# Substitutions in a nanobody against a bacterial cupin domain-containing protein

The target, a cupin domain-containing protein: MDVKFFEFDKLPFEKVTDKVYRHYVWGEKIMLVYFKLEKGAIVPEHHHPNEQVTYILKGSVEVTTQGKKYVVKQGEVLILPANVPHRFEALEDCIDLDVFSPPRQDWLDGTDSYLKK

The starting nanobody, numbered sequentially rather than by an antibody scheme: QVQLQESGGGLVQPGGSLRLSCAASGRTDDIKPMGWFRQAPGKGREFVASIHWAYGIIDYTDSVKGRFTISRDNAKNTMYLQMNNLKPEDTATYYCARSAGPLRRIRESKVDHWGQGTQVTVSS

In silico complex, binder last:
């Protein structure tokens, strides 16, 4: 893969679901994601094979995982191992910077499965 | 507010060539794939070619590989489909399309903007 340069903050948002917006870039082994979450946004409980680092740049989110709740605030990081189920709720308007390793193949292929009924 | 306008369709004999153009008005993003779909009379719309400019990913449906070439001129904000060695089964309305999100390749269910279509007819 060649060197890629992006003006990350200027990439257009995709609306994922109500109150949840994202844009992302990926390399061979890592995906970087900018999430914009409006107050009250919910990412339903799901899991994926990717290790996830969640770094809150603005606001706060409540993360429910393995029977525990974490309130992750600005400047704080939560690391979610592969396949650990988790649910996010934005307690206020948030900017959430996520890293996935490997890149989310379901996003790149358009087959996101965490929205199953 | 993106609008897509195709041009370059027409009538051509088997073995001939055409170049389709898709001019985009408004801002387009390198991170979202664009592509071409086609629809023959009485058939569903099918994928033809996809280009992801930011990652340099190009993909074709099997029946056009080696005959069609997708490209993009960023300075003109225009996508092209060069169609060589045309066959009667290539007869269809060709649509340019833009993906809603930054997928690896364009998928019909994820298109947020379609052109109006340009007719390609391959007959003797």
């Amino acid at each position: 893969m060649d060197v890629k340069f992006f003006e990350f903050d200027k990439l257009p948002f995709e609306k994922v679901t109500d109150k949840v917006y994202r844009h992302y870039v990926w390399g061979e082994k890592i995906m970087l994601v900018y999430f914009k979450l409006e107050k009250g946004a919910i990412v339903p409980e799901h899991h994926h094979p990717n290790e996830q680092v969640t770094y809150i740049l603005k606001g706060s989110v409540e993360v429910t995982t393995q029977g525990k709740k974490y309130v992750v605030k600005q400047g704080e990081v939560l690391i979610l191992p592969a396949n650990v189920p988790h649910r996010f709720e934005a307690l206020e308007d948030c900017i959430d910077l996520d890293v996935f390793s490997p890149p989310r193949q379901d996003w790149l292929d358009g087959t996101d499965s965490y929205l199953k009924k | 507010q993106v609008q897509l306008q195709e041009s370059g369709g027409g009538l051509v004999q088997p073995g001939g060539s055409l170049r389709l153009s898709c001019a985009a008005s408004g801002r387009t993003d390198d991170i979202k794939p664009m592509g071409w779909f086609r629809q023959a009379p009485g058939k569903g719309r099918e994928f033809v070619a996809s280009i992801h400019w930011a990652y340099g990913i190009i993909d074709y449906t099997d029946s056009v590989k080696g005959r069609f070439t997708i490209s993009r001129d960023n300075a003109k904000n225009t996508m092209y489909l060069q169609m060589n060695n045309l066959k009667p089964e290539d007869t269809a309305t060709y649509y340019c399309a833009r993906s809603a999100g930054p997928l690896r390749r364009i998928r019909e269910s994820k298109v947020d903007h379609w052109g109006q279509g340009t007719q390609v007819t391959v007959s003797s």

All structures and binding outcomes here were predicted by computation, and none came from an assay.

## Round 1: A100G

With A100G, predicted binding to the target moved upward. Neither alanine nor glycine at this CDR3 position made steady contact with the target, but nearby binder P102 gained a backbone hydrogen bond to target Y24. Glycine's greater backbone freedom may have let the loop settle against that target strand. The variant became the incumbent.

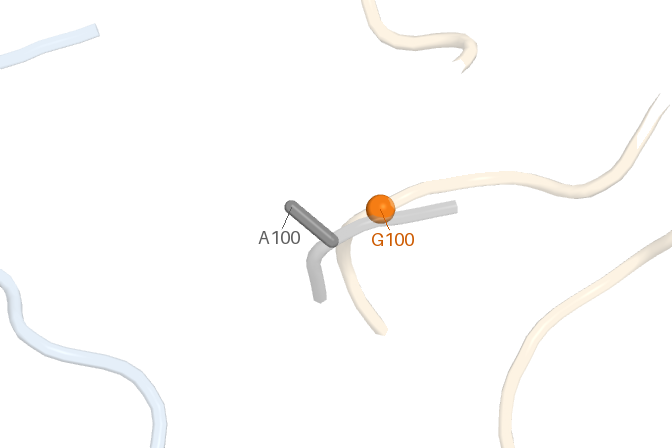
Close-up of A100G, with the old side chain gray and the new one orange; target residues, blue in other close-ups, are too distant to appear. Throughout, dashed lines are the polar contacts of just the one model drawn; the description keeps to bonds found in a majority of the models.

## Round 2: P102Q

Once the binder acquired P102Q, the complex was expected to be far less stable. The CDR3 proline had rested against target Y24 and formed a backbone hydrogen bond with it. The glutamine variant could not be placed reliably, so lost loop rigidity was only a possible explanation. The incumbent stayed.

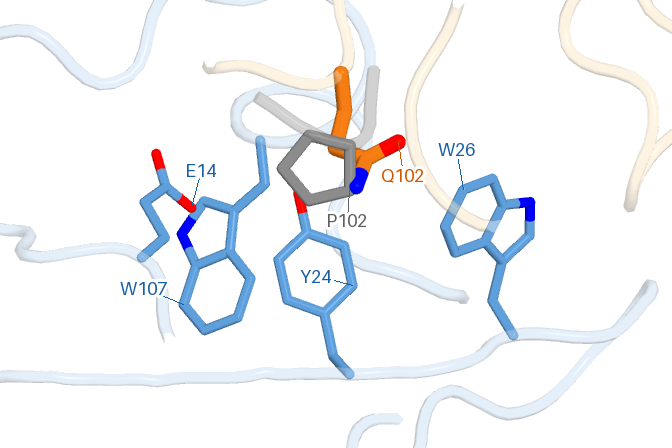
P102Q with target E14, Y24, W26 and W107.

## Round 3: Y55L

In the Y55L variant, modelled recognition of the target was far poorer. The CDR2 tyrosine had packed against target F6 and W26 and hydrogen-bonded to the W26 backbone. Leucine is hydrophobic but has neither ring nor hydroxyl, which may explain why no dependable binding position emerged. Y55 was retained.

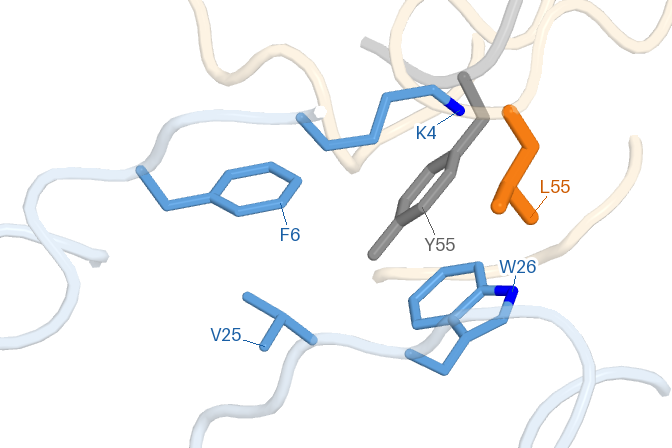
Y55L with target K4, F6, V25 and W26.

## Round 4: Y55K and L103I

The bottom line on Y55K with L103I was much poorer predicted binding. Lysine replaced the ring beside target F6 and W26 with a flexible, charged chain, while isoleucine reshaped a CDR3 residue that had leaned on target L108. The variant's placement was uncertain and the two effects could not be separated. Both substitutions were dropped.

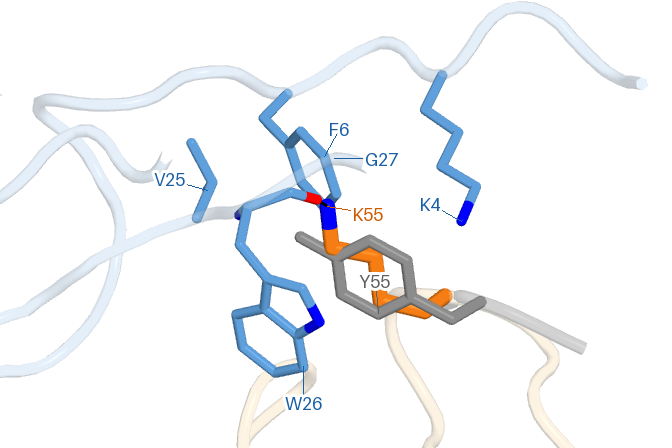
Y55K with target K4, F6, V25, W26 and G27.

## Round 5: R104V

Computed binding after R104V was far worse than the incumbent's. The CDR3 arginine had packed against target W26 and L108, hydrogen-bonded to Q105 and formed a salt bridge with D109, while its backbone bonded to that of L108. Valine yielded no trustworthy complex, plausibly because a short, neutral side chain supplies neither the reach nor the charge. R104 stayed.

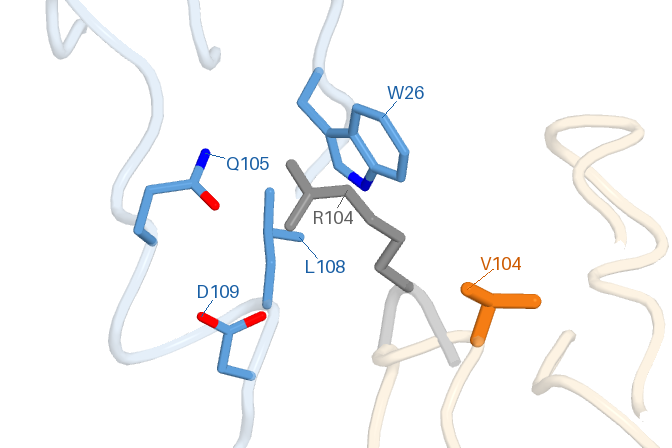
R104V laid onto the earlier design's pose, with target W26, Q105, L108 and D109.

## Round 6: Y55S

Y55S was tried, and predicted affinity worsened sharply. Serine kept a hydroxyl, but was probably too short to reach the target W26 backbone as tyrosine had, or to cover target F6 and W26. The binder found no convincing position, and the incumbent stood.

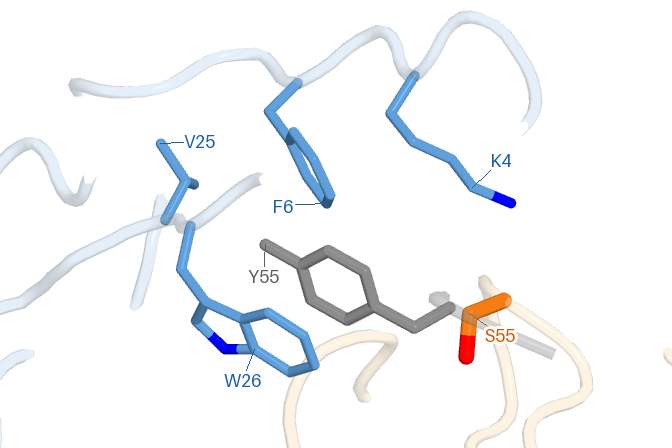
Y55S laid onto the earlier design's pose, with target K4, F6, V25 and W26.

## Round 7: D29M

With D29M, predicted binding moved steeply downward. The CDR1 aspartate had lain against target P12, and the methionine variant gave no reliable arrangement. The old contact did not explain so large a loss, since methionine can also pack against proline. D29 was kept.

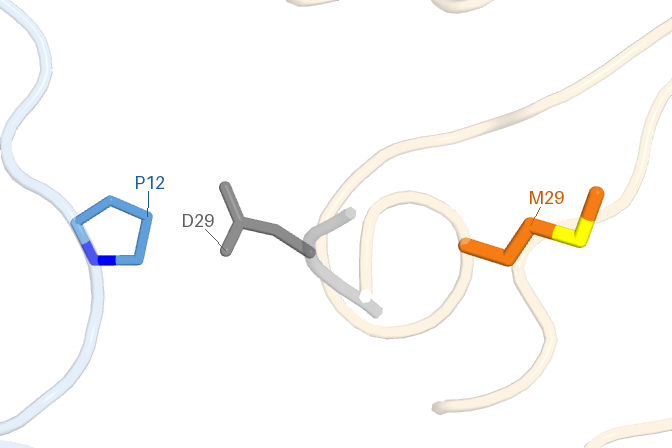
D29M laid onto the earlier design's pose, with target P12.

## Round 8: Y55F

Once the binder acquired Y55F, the modelled complex was far less stable. Phenylalanine preserved the ring that had met target F6 and W26, yet the binder's position became uncertain. This suggested that the missing hydroxyl, and its hydrogen bond to the target W26 backbone, mattered. The substitution was discarded.

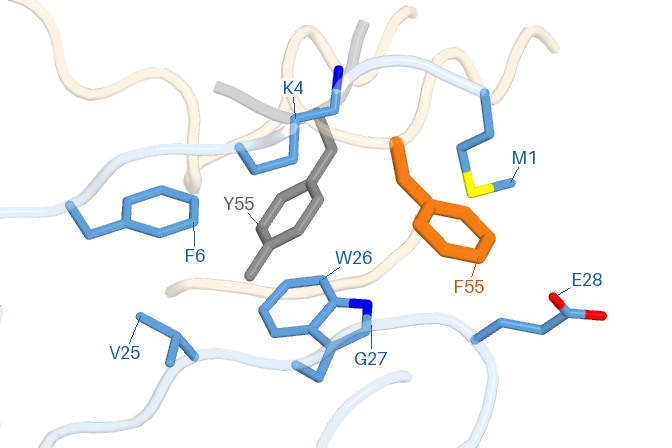
Y55F with target residues including M1, K4, F6 and W26.

## Round 9: K32Y

In the K32Y variant, predicted recognition of the target was better. The incumbent's CDR1 lysine had no steady target contact, whereas tyrosine packed against target P12. Aromatic rings often sit well on proline, which may account for the gain. Binder I31 also gained contact with target L11, and binder K110 with target G110. K32Y joined A100G in the incumbent.

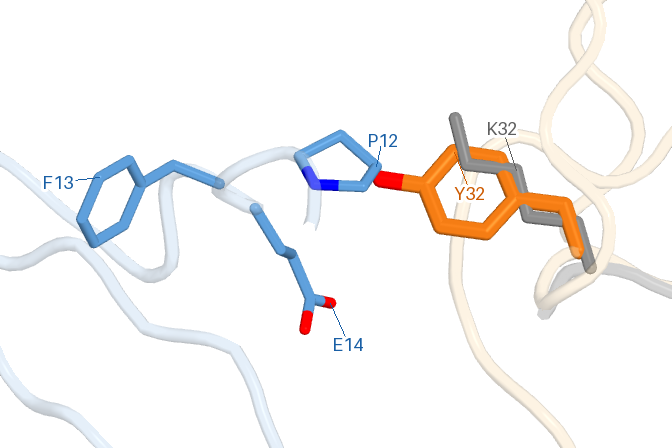
K32Y with target P12, F13 and E14.

## Round 10: Y55L

The verdict on Y55L in the new incumbent was far poorer predicted binding. Tyrosine now touched target M1 as well as F6 and W26, and still bonded to the W26 backbone. Leucine again gave no credible placement, suggesting that the added CDR1 packing could not compensate. Y55 remained.

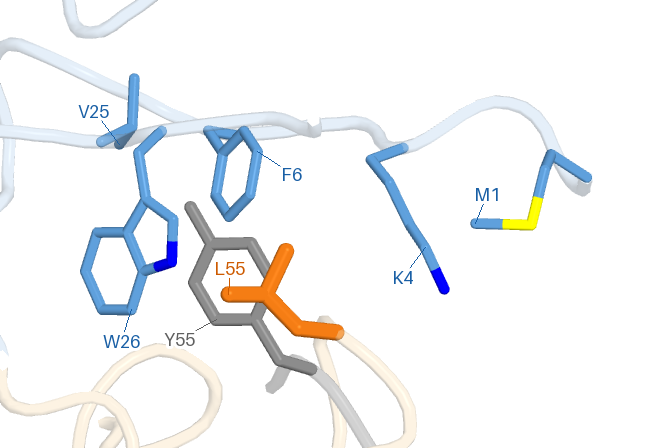
Y55L with target M1, K4, F6, V25 and W26.

## Round 11: G56D and P102Q

Computed binding after G56D and P102Q was better than the incumbent's. In CDR2, where glycine had made no steady contact, D56 formed a salt bridge with target K4. In CDR3, Q102 kept proline's packing and backbone hydrogen bond with target Y24, and added a side-chain hydrogen bond to the Y24 backbone. Proline's contact with target E14 disappeared, as did the packing of binder L103 against target L108.

P102Q alone had fared badly in round 2. The salt bridge may have offset a cost, or Y32 may have changed what the loop tolerated, but neither substitution was tried alone on this incumbent. Both were carried forward.

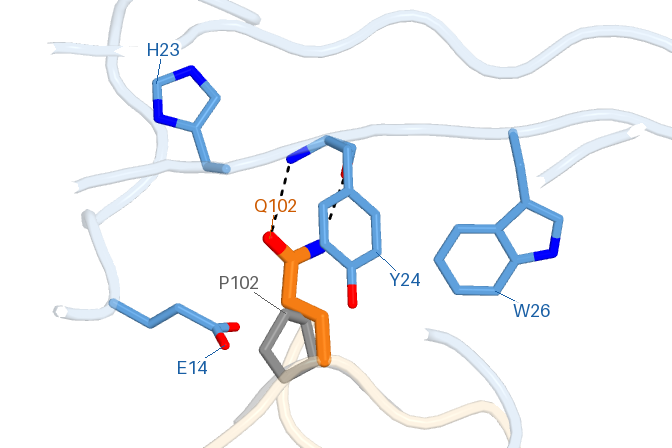
P102Q with target E14, H23, Y24 and W26.

## Round 12: Y55D

Y55D came next, and predicted affinity fell a long way. Tyrosine had been nestled among target M1, K4, F6 and W26, with its hydrogen bond intact. Although target K4 offered an opposite charge, aspartate produced no well-defined complex. A small, charged group probably suited this largely hydrophobic patch poorly. The incumbent was unchanged.

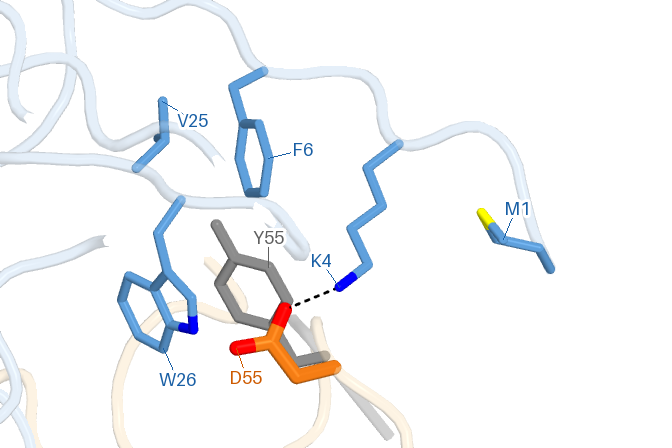
Y55D with target M1, K4, F6, V25 and W26.

## Round 13: A54D and Q102Y

With A54D and Q102Y, modelled binding turned sharply downward. In CDR2, D54 still lay against target F6, putting a charge where alanine's methyl group had been. Y102 kept the packing and backbone hydrogen bond with target Y24 but lost glutamine's side-chain bond. It also touched target P12 and H23 and hydrogen-bonded to the P12 backbone.

Elsewhere, binder I31 lost contact with target L11, and binder Y55 with target M1. Charge beside an aromatic ring or displacement by the bulkier tyrosine could have outweighed the new contacts. Neither substitution was isolated, and neither was kept.

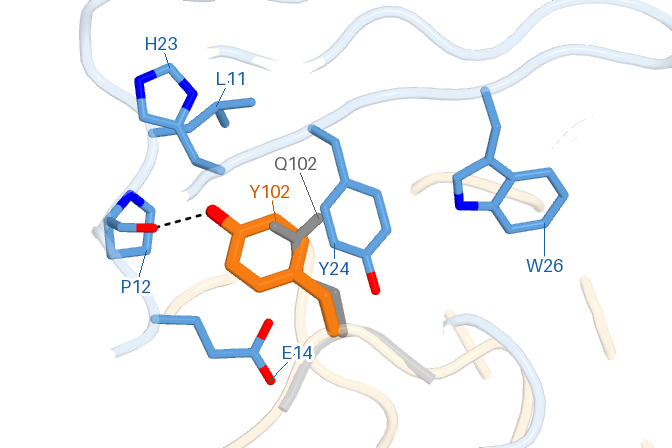
Q102Y with target L11, P12, E14, H23, Y24 and W26.

## Round 14: L103K

Once the binder acquired L103K, the complex was predicted to be much less stable. Leucine had only grazed target W107 through G110. Lysine formed a salt bridge with target E14 and packed against G110, but also came close to the positive charge of target R22, while binder Y55 lost contact with target M1. Repulsion and the cost of stripping water from lysine may have outweighed the bridge. L103 stayed.

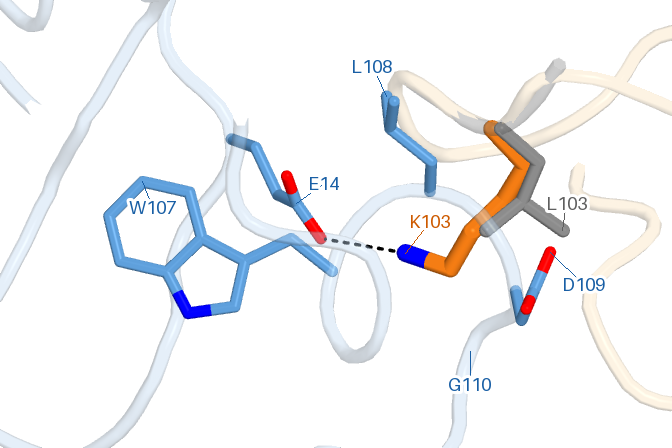
L103K with target E14, W107, L108, D109 and G110.

## Round 15: Y55S and R107L

In the variant with Y55S and R107L, computed recognition was far poorer. Serine touched only target W26, giving up M1, K4, F6 and the hydrogen bond. In CDR3, arginine had brushed target D109 through T111, and leucine merely skimmed D109 and G110. Binder K110 also approached the like-charged target K116. Round 6 made serine a likely contributor, but the effect of R107L remained unknown. The pair was dropped.

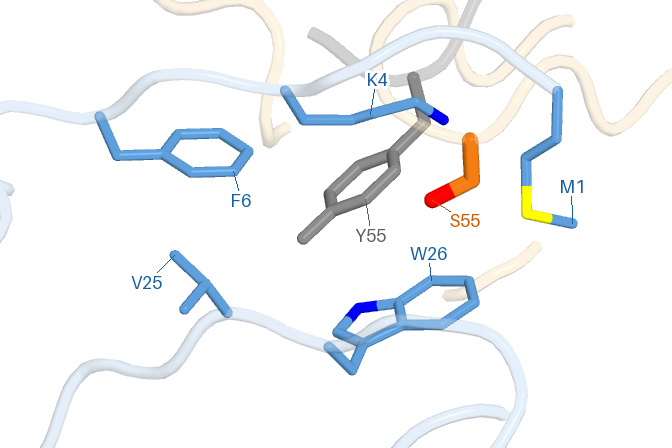
Y55S with target M1, K4, F6, V25 and W26.

## Round 16: K110L

K110L was tried, and predicted affinity was roughly maintained. The binder's CDR3 lysine had rested on target G110, which leucine only just reached. Neither that packing nor the positive charge appeared to contribute much. With no clear gain, the incumbent kept K110.

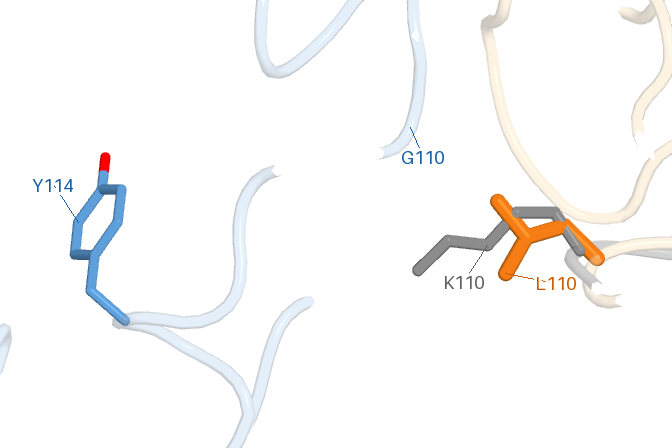
Binder K110L with target G110 and Y114.

## Round 17: Y55F

With Y55F, predicted binding moved downward, though less steeply than in round 8. This time the variant could be placed: phenylalanine packed against target F6, V25 and W26, but lost tyrosine's contacts with M1 and K4 and its hydrogen bond to the W26 backbone. Interactions gained since round 8 may have cushioned the loss of the hydroxyl. Y55 was retained.

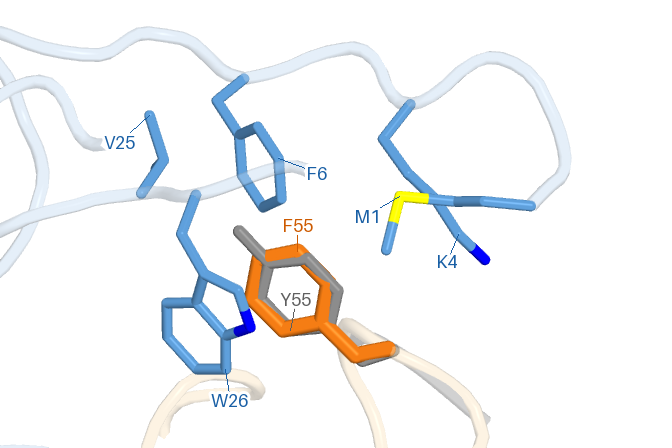
Y55F with target M1, K4, F6, V25 and W26.

## Round 18: I31V

Once the binder acquired I31V, the complex was expected to be about as stable as before. In CDR1, valine preserved isoleucine's contacts with target L11 and P12 and also met F6. Either branched hydrophobic residue seemed to suit this patch, and the incumbent kept I31.

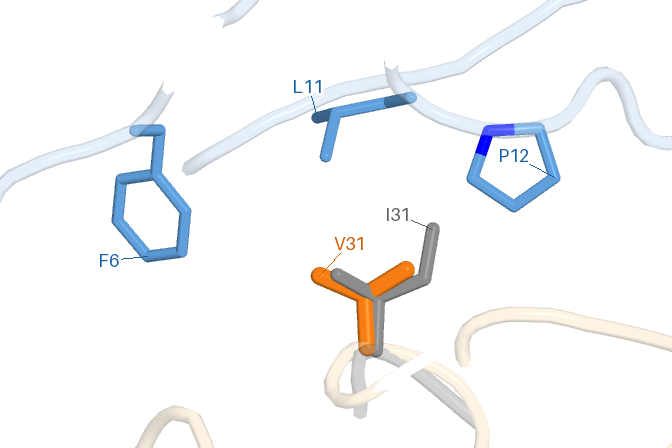
I31V with target F6, L11 and P12.

## The design with A100G, K32Y, G56D and P102Q

The best design overall was the incumbent from round 11: QVQLQESGGGLVQPGGSLRLSCAASGRTDDIYPMGWFRQAPGKGREFVASIHWAYDIIDYTDSVKGRFTISRDNAKNTMYLQMNNLKPEDTATYYCARSGGQLRRIRESKVDHWGQGTQVTVSS

Its predicted binding was far better than the starting nanobody's, although confidence in the modelled interface was only moderate.

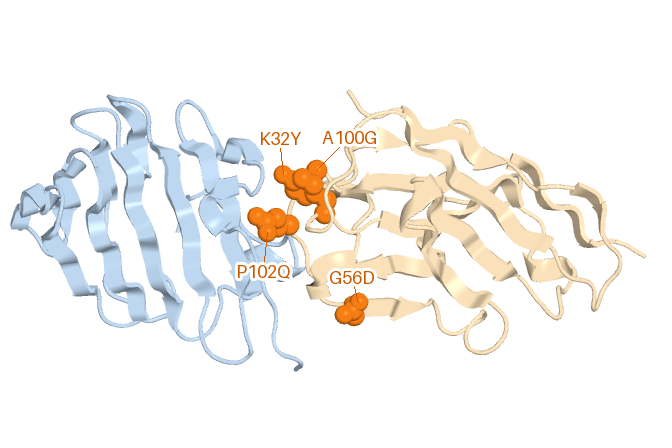
The whole final complex, with the target pale blue, the binder pale orange and the side chains that differ from the start as orange spheres.

## What the predictions favored against this target

The clearest preference was for tyrosine at binder position 55, combining a ring against target F6 and W26 with a hydrogen bond to the W26 backbone. Every replacement tried fared worse, even phenylalanine. Around it, binder H52 met target W26 and the small A54 met target F6. In CDR3, the predictions favored the long, positive R104 over valine beside target L108 and D109.

In CDR1, they favored an aromatic residue at position 32 against target P12, aspartate over methionine at 29, and either isoleucine or valine at 31. Glycine at 100 seemed to help indirectly, through the loop backbone. An acidic residue at 56 facing target K4 and glutamine at 102 bonding to target Y24 were favored together, with no evidence that either helped alone. Binder position 110 tolerated leucine.

The predictions argued against shortening Y55 or R104, placing a positive charge at 103 near target R22, and combining an acid at 54 with a bulky ring at 102. New contacts did not ensure better predicted binding, particularly when they came with awkwardly placed charges and lost packing elsewhere.